# A minibinder against RNA 2',3'-cyclic phosphodiesterase

The target was an RNA 2',3'-cyclic phosphodiesterase from Eubacteriales, and the binder a helical miniprotein of 75 residues.

Target sequence: MRLFISLNFDSEIKAKIYDIINKVKSNSIQGKFVNEEHIHLTLEFLGEIQKNRLNTIKEIMNELNFEAFTFGLTKVGYFKRPEGNIYWLGVENNDTLFNMQKKLHQSLIEKDFELENREYKPHITIGRKVILKDGFDTGELKDTLEKIKIDINKVDLMKSEFINGKLIHSLIYSKPL

Starting binder sequence: QMTKEELREMLEEALEPALDIVFDYFGRSKSPSSVARGVRELMLYIKDYLEEMGLAGELTEEEMKEIAEEMFEDY

The target's site combined aromatic surfaces, including Phe45, Phe79 and Phe162, with charged residues such as Arg2, Glu116 and Arg128. All structures and binding changes described here were computed from modelled interfaces, not measured. Each design was made from, and compared with, the best sequence up to that point, called the parent sequence.

## 1. Ile21Ser

Ile21, in the binder's first helix, lay against target Phe4, His40, Phe45 and His169. With serine, the modelled interface was about as good, and the parent sequence was retained. Ser21 found no steady partner, but the binder's second helix gained contacts with target Gly47 and Glu48, possibly offsetting the loss.

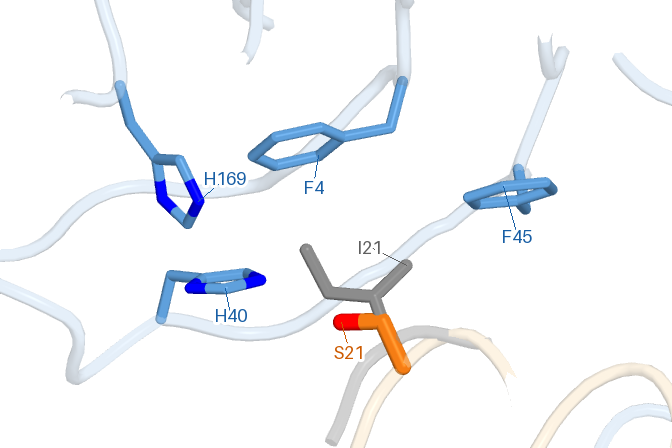
Ile21Ser beside target Phe4, His40, Phe45 and His169, with the old side chain gray, the new one orange and target residues blue. Dashes in these pictures mark polar contacts in a single prediction; the text goes by what most predictions agree on, which may be fewer bonds.

## 2. Arg28Thr

The binder's loop residue Arg28 touched target Phe79, Lys121 and His123 and hydrogen-bonded to the Lys121 backbone. Threonine left predicted binding essentially unchanged and was not adopted. It lost Lys121 but still reached Phe79 and His123, suggesting that arginine's length and charge were dispensable.

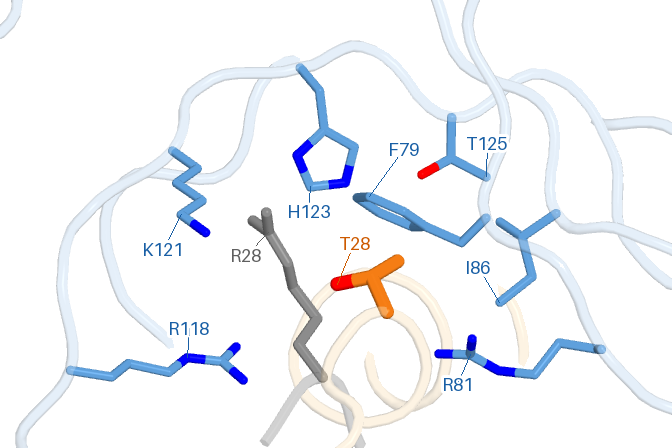
Arg28Thr near target Phe79, Lys121 and His123.

## 3. Phe26Pro

Phe26, in the same binder loop, rested on target Phe45 and Glu116. Proline was predicted to strengthen binding, and this design became the parent sequence.

Pro26 met target Phe79 instead, and neighbouring contacts rearranged. Binder Asp20 gained a hydrogen bond to target Thr125, binder Asp24 exchanged target His123 for Arg118, and binder Tyr25 left target Glu44 and Phe45. Because proline restricts the backbone, the benefit may have come from a better-fitting loop shape as much as from its ring meeting an aromatic surface.

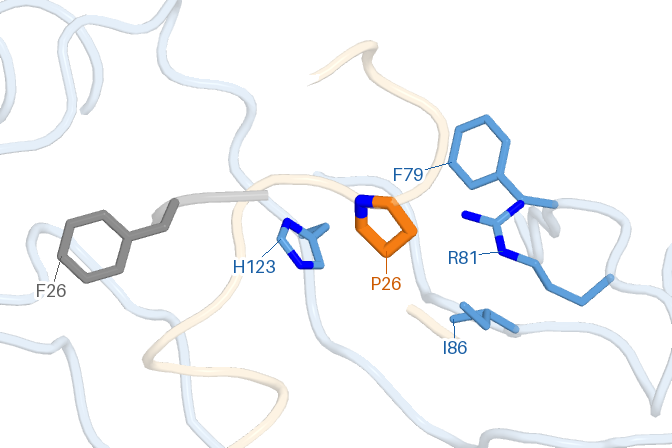
Phe26Pro, with the old binder laid onto the new pose, near target Phe79, Arg81, Ile86 and His123.

## 4. Asp48Glu

In the binder's second helix, Asp48 formed a salt bridge with target Arg2. Lengthening it to glutamate made little difference to the modelled interface, so aspartate stayed. Glu48 preserved the bridge and added contact with target Phe162, including a hydrogen bond to its backbone. Loss of the salt bridge between binder Asp24 and target Arg118 may have cancelled any gain.

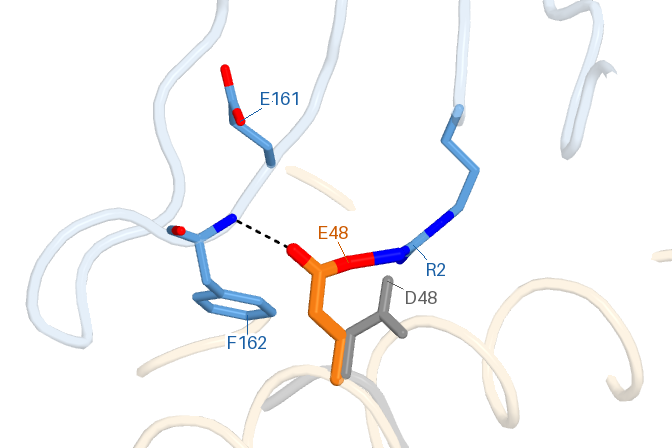
Asp48Glu with target Arg2, Glu161 and Phe162.

## 5. Glu16Asp

Glu16 of the binder's first helix lay along target Arg128 and paired with its charge. Predicted binding held steady with aspartate, which was not carried forward. The shorter acid kept the salt bridge and touched target Lys32, so either length appeared adequate.

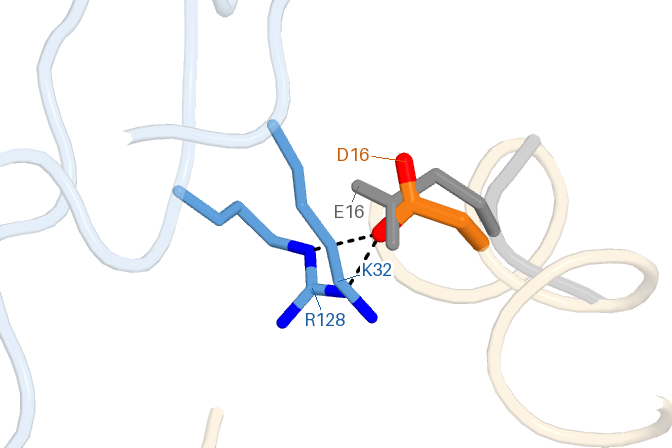
Glu16Asp with target Lys32 and Arg128.

## 6. Asp24Met

Methionine replaced the binder's loop residue Asp24, a salt-bridge partner of target Arg118. The modelled interface neither improved nor deteriorated appreciably, and the parent sequence stood. Met24 settled against target Thr42, Glu44 and Phe45, while its backbone hydrogen-bonded to His123. These contacts apparently compensated for the missing ion pair.

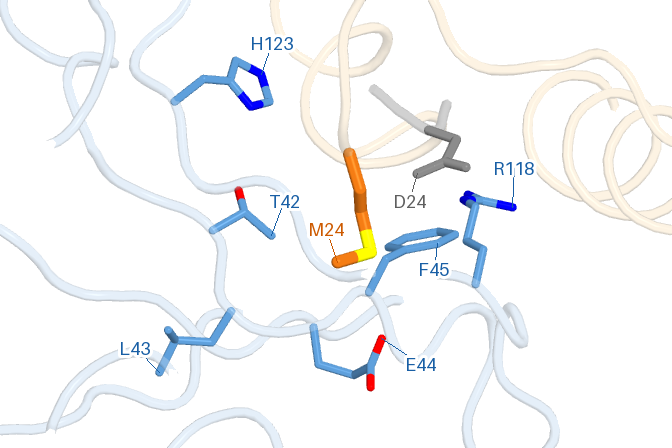
Asp24Met among target Thr42, Glu44, Phe45, Arg118 and His123.

## 7. Leu15Gly

Leu15, in the binder's first helix, made hydrophobic contact with target Phe162. On substitution by glycine, the modelled interface deteriorated sharply, and leucine was kept. Gly15 scarcely reached the ring. Lost nonpolar contact probably contributed, perhaps compounded by glycine's poor tendency to form helices.

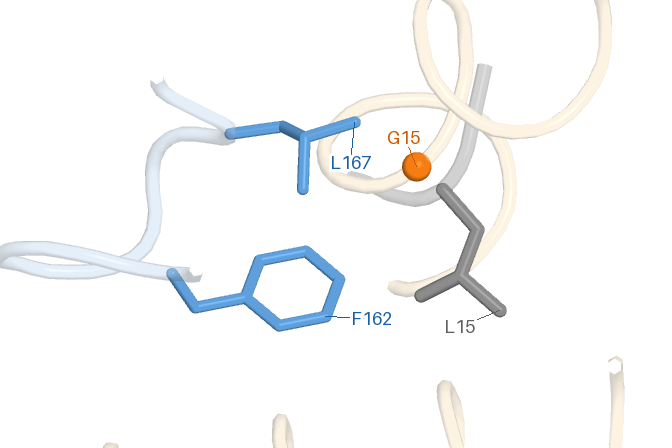
Leu15Gly near target Phe162 and Leu167.

## 8. Tyr45Val

From the binder's second helix, Tyr45 contacted target Arg2, Ser160 and Leu167 and hydrogen-bonded to Ser160. Valine was predicted to weaken binding and was discarded. It touched target Arg2 and Phe162 but lost Ser160 and Leu167. A short, branched side chain probably could not replace the ring's reach or its polar tip.

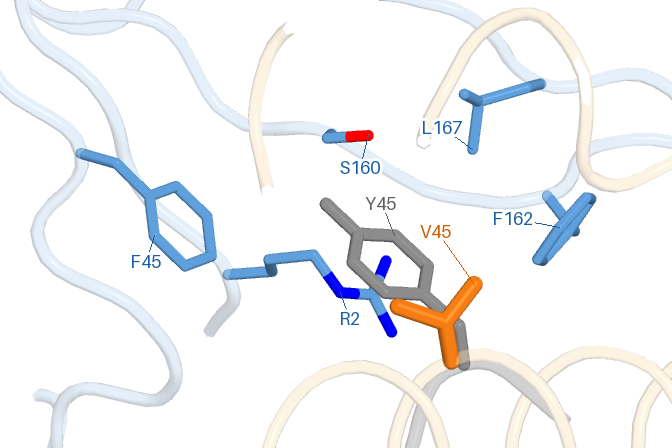
Tyr45Val with target Arg2, Ser160, Phe162 and Leu167.

## 9. Tyr49Glu

A helical turn further along the binder, Tyr49 covered target Phe162 and Gly165. The modelled interface deteriorated with glutamate, leaving the parent sequence in place. Glu49 touched the same residues, which suggested that the chemistry of the contact mattered: a carboxylate is costly to shield from water and poorly matched to a phenyl ring.

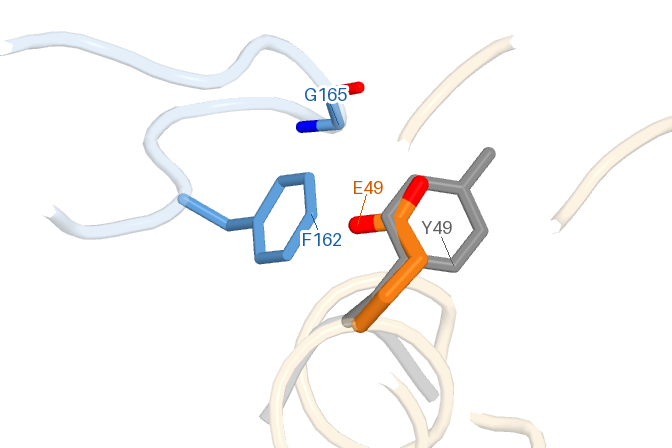
Tyr49Glu beside target Phe162 and Gly165.

## 10. Arg37Gln

Arg37, in the binder's second helix, ran along target Glu114, Leu115 and Glu116. It formed a salt bridge with Glu116 and hydrogen bonds to the target backbone at Phe45, Leu46 and Glu114. Glutamine weakened predicted binding and was not kept. It only grazed the stretch from Glu114 to Glu116, presumably lacking the length and charge to sustain that network.

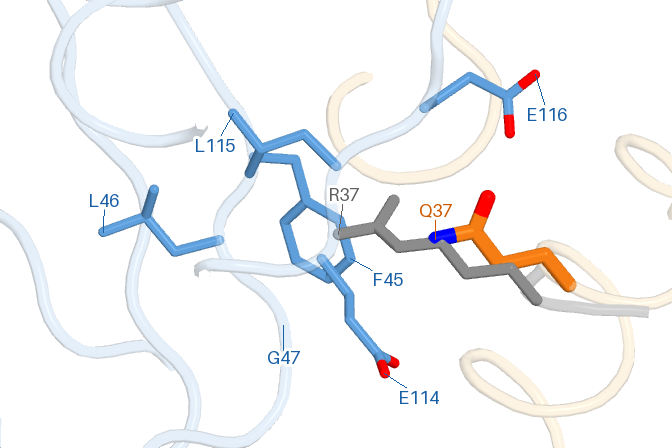
Arg37Gln near target Phe45, Leu46, Glu114, Leu115 and Glu116.

## 11. Tyr75Phe

The binder's terminal Tyr75 leaned on target Arg128 and hydrogen-bonded through its backbone to target Arg81. Phenylalanine was roughly neutral for predicted binding, and tyrosine remained. Both interactions survived, joined by contact with target Ile86, so the hydroxyl seemed to contribute little.

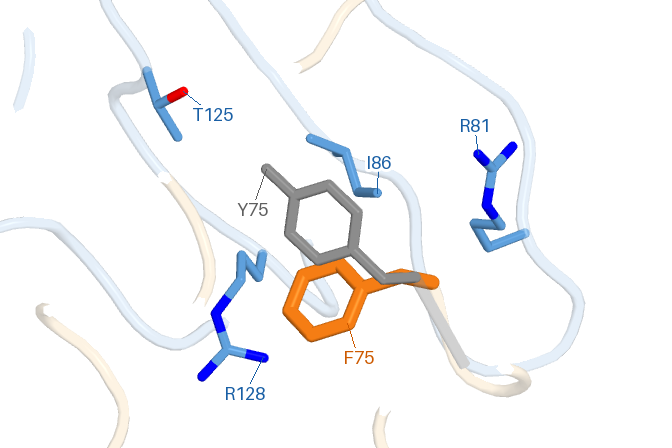
Tyr75Phe with target Arg81, Ile86 and Arg128.

## 12. Arg40Leu

Arg40 of the binder's second helix formed a salt bridge with target Glu114. When leucine took its place, the modelled interface deteriorated, and the substitution was dropped. Leu40 had no lasting target contact. Binder Arg37 and Glu41 also lost hydrogen bonds to the target backbone at Phe45 and Glu48, respectively, so the cost may have extended beyond the bridge.

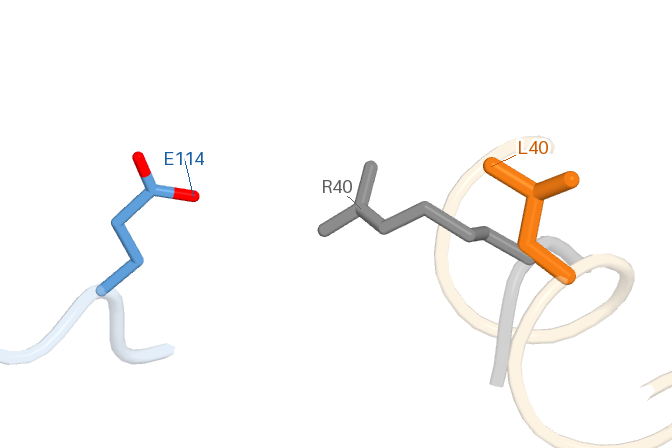
Arg40Leu near target Glu114.

## 13. Leu19Asn

In the binder's first helix, Leu19 sat against target Arg128. Weaker binding was predicted for asparagine, so leucine stayed. Asn19 still touched Arg128, and the contacts alone did not explain the result. Possibly leucine better suited the nonpolar stem of the arginine, or better supported the helix.

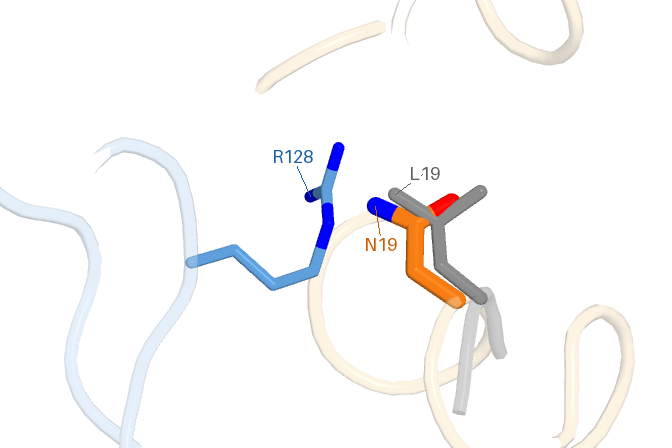
Leu19Asn beside target Arg128.

## 14. Asp48Phe

Binder Asp48, still paired with target Arg2, was next changed to phenylalanine. This design was predicted to weaken binding and was set aside. The ring lay against Arg2 but could form no salt bridge. Since glutamate had been tolerated, negative charge appeared to be the useful property here.

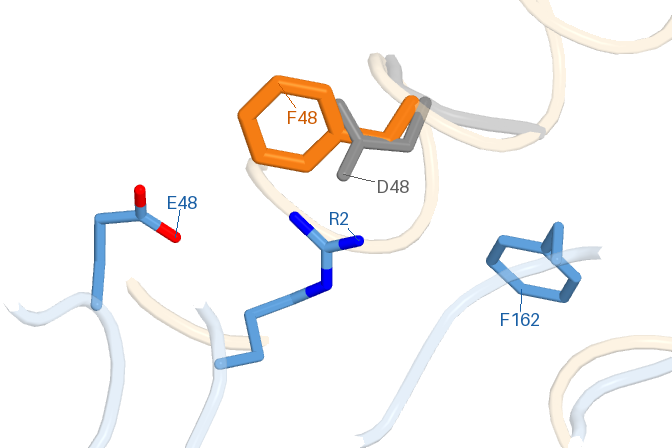
Asp48Phe with target Arg2, Glu48 and Phe162.

## 15. Glu52Gln

Glu52, late in the binder's second helix, touched target Phe162 and hydrogen-bonded to the Asn164 backbone. Glutamine gave a comparable modelled interface and was not adopted. Its amide bonded to the target backbone at Phe162, Asn164 and Gly165. The added bonds may have done little more than replace bonds to water.

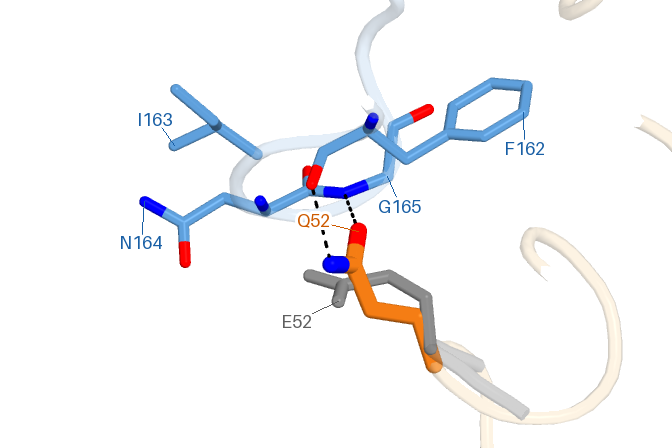
Glu52Gln alongside target Phe162, Ile163, Asn164 and Gly165.

## 16. Ser34Ala

Early in the same binder helix, Ser34 hydrogen-bonded to target Glu116. Alanine had little effect on predicted binding, and the parent sequence was unchanged. Ala34 merely brushed Glu116, implying that the lost bond had been worth little.

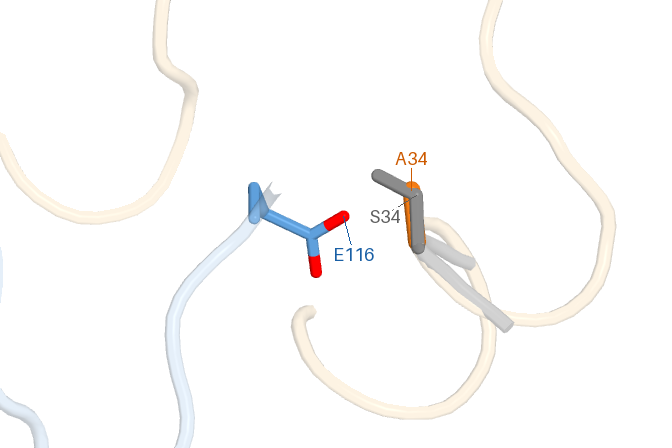
Ser34Ala near target Glu116.

## 17. Asp20Glu

Asp20, in the binder's first helix, touched and hydrogen-bonded to target Thr125. The modelled interface fared about the same with glutamate, so aspartate was retained. Glu20 stayed against Thr125 but bonded to target His40 instead, apparently an even exchange.

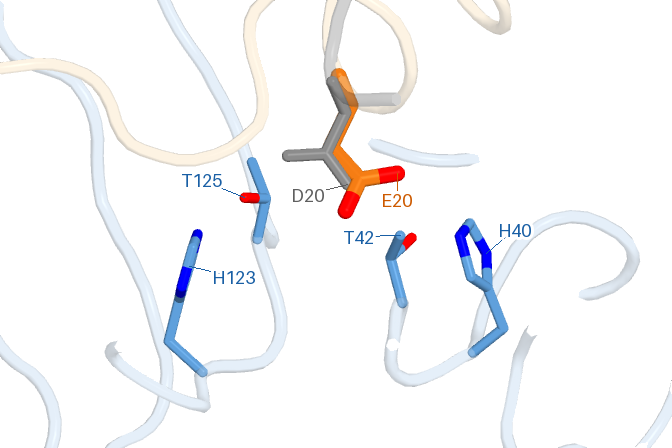
Asp20Glu among target His40, Thr42, His123 and Thr125.

## 18. Arg40Glu

This substitution reversed the charge of binder Arg40, the salt-bridge partner of target Glu114. The modelled interface improved, and the design became the parent sequence.

Glu40 made no persistent contact with the target. Elsewhere, the backbone of binder Pro26 gained a hydrogen bond to target Arg81, while binder Arg37 lost its bond to target Phe45. Leucine had also removed the salt bridge, with the opposite outcome, so its removal explained neither result alone. Glutamate may have acted indirectly on the helix or its placement, but the contacts did not establish a cause.

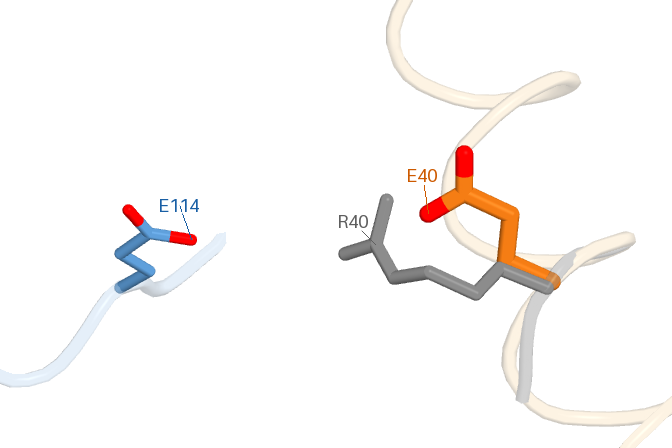
Arg40Glu near target Glu114.

## The final design and the target's preferences

The best design overall was Phe26Pro + Arg40Glu. Its interface was modelled with confidence, and its predicted binding was far stronger than that of the starting sequence.

Final binder sequence: QMTKEELREMLEEALEPALDIVFDYPGRSKSPSSVARGVEELMLYIKDYLEEMGLAGELTEEEMKEIAEEMFEDY

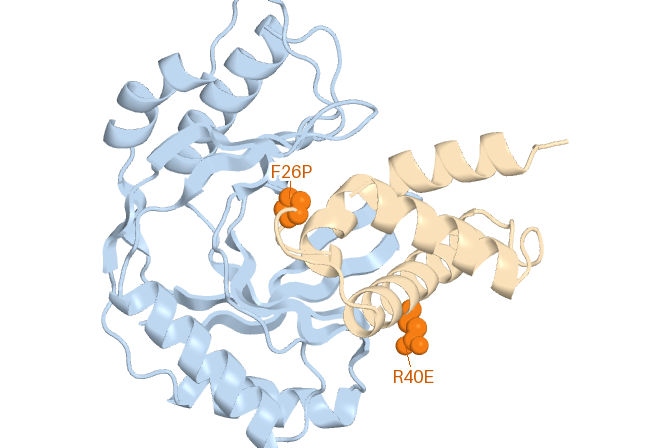
The final complex, with the target pale blue, the binder pale orange and the side chains of Phe26Pro + Arg40Glu as orange spheres.

The predictions favored nonpolar or aromatic cover for the target surface around Phe162, supplied by binder Leu15, Tyr45 and Tyr49, and leucine at binder position 19 against target Arg128. They also favored arginine at position 37, reaching target Glu116 and nearby backbone, and an acid at position 48 opposite target Arg2. Proline at 26 and glutamate at 40 were preferred, perhaps partly for their influence on other contacts.

Binder positions 16, 20, 21, 24, 28, 34, 52 and 75 each tolerated the one alternative tried, and extra contacts did not reliably improve the modelled interface. The choices to avoid, according to the predictions, were glycine at 15 above all, then asparagine at 19, glutamine at 37, leucine at 40, valine at 45, phenylalanine at 48 and glutamate at 49.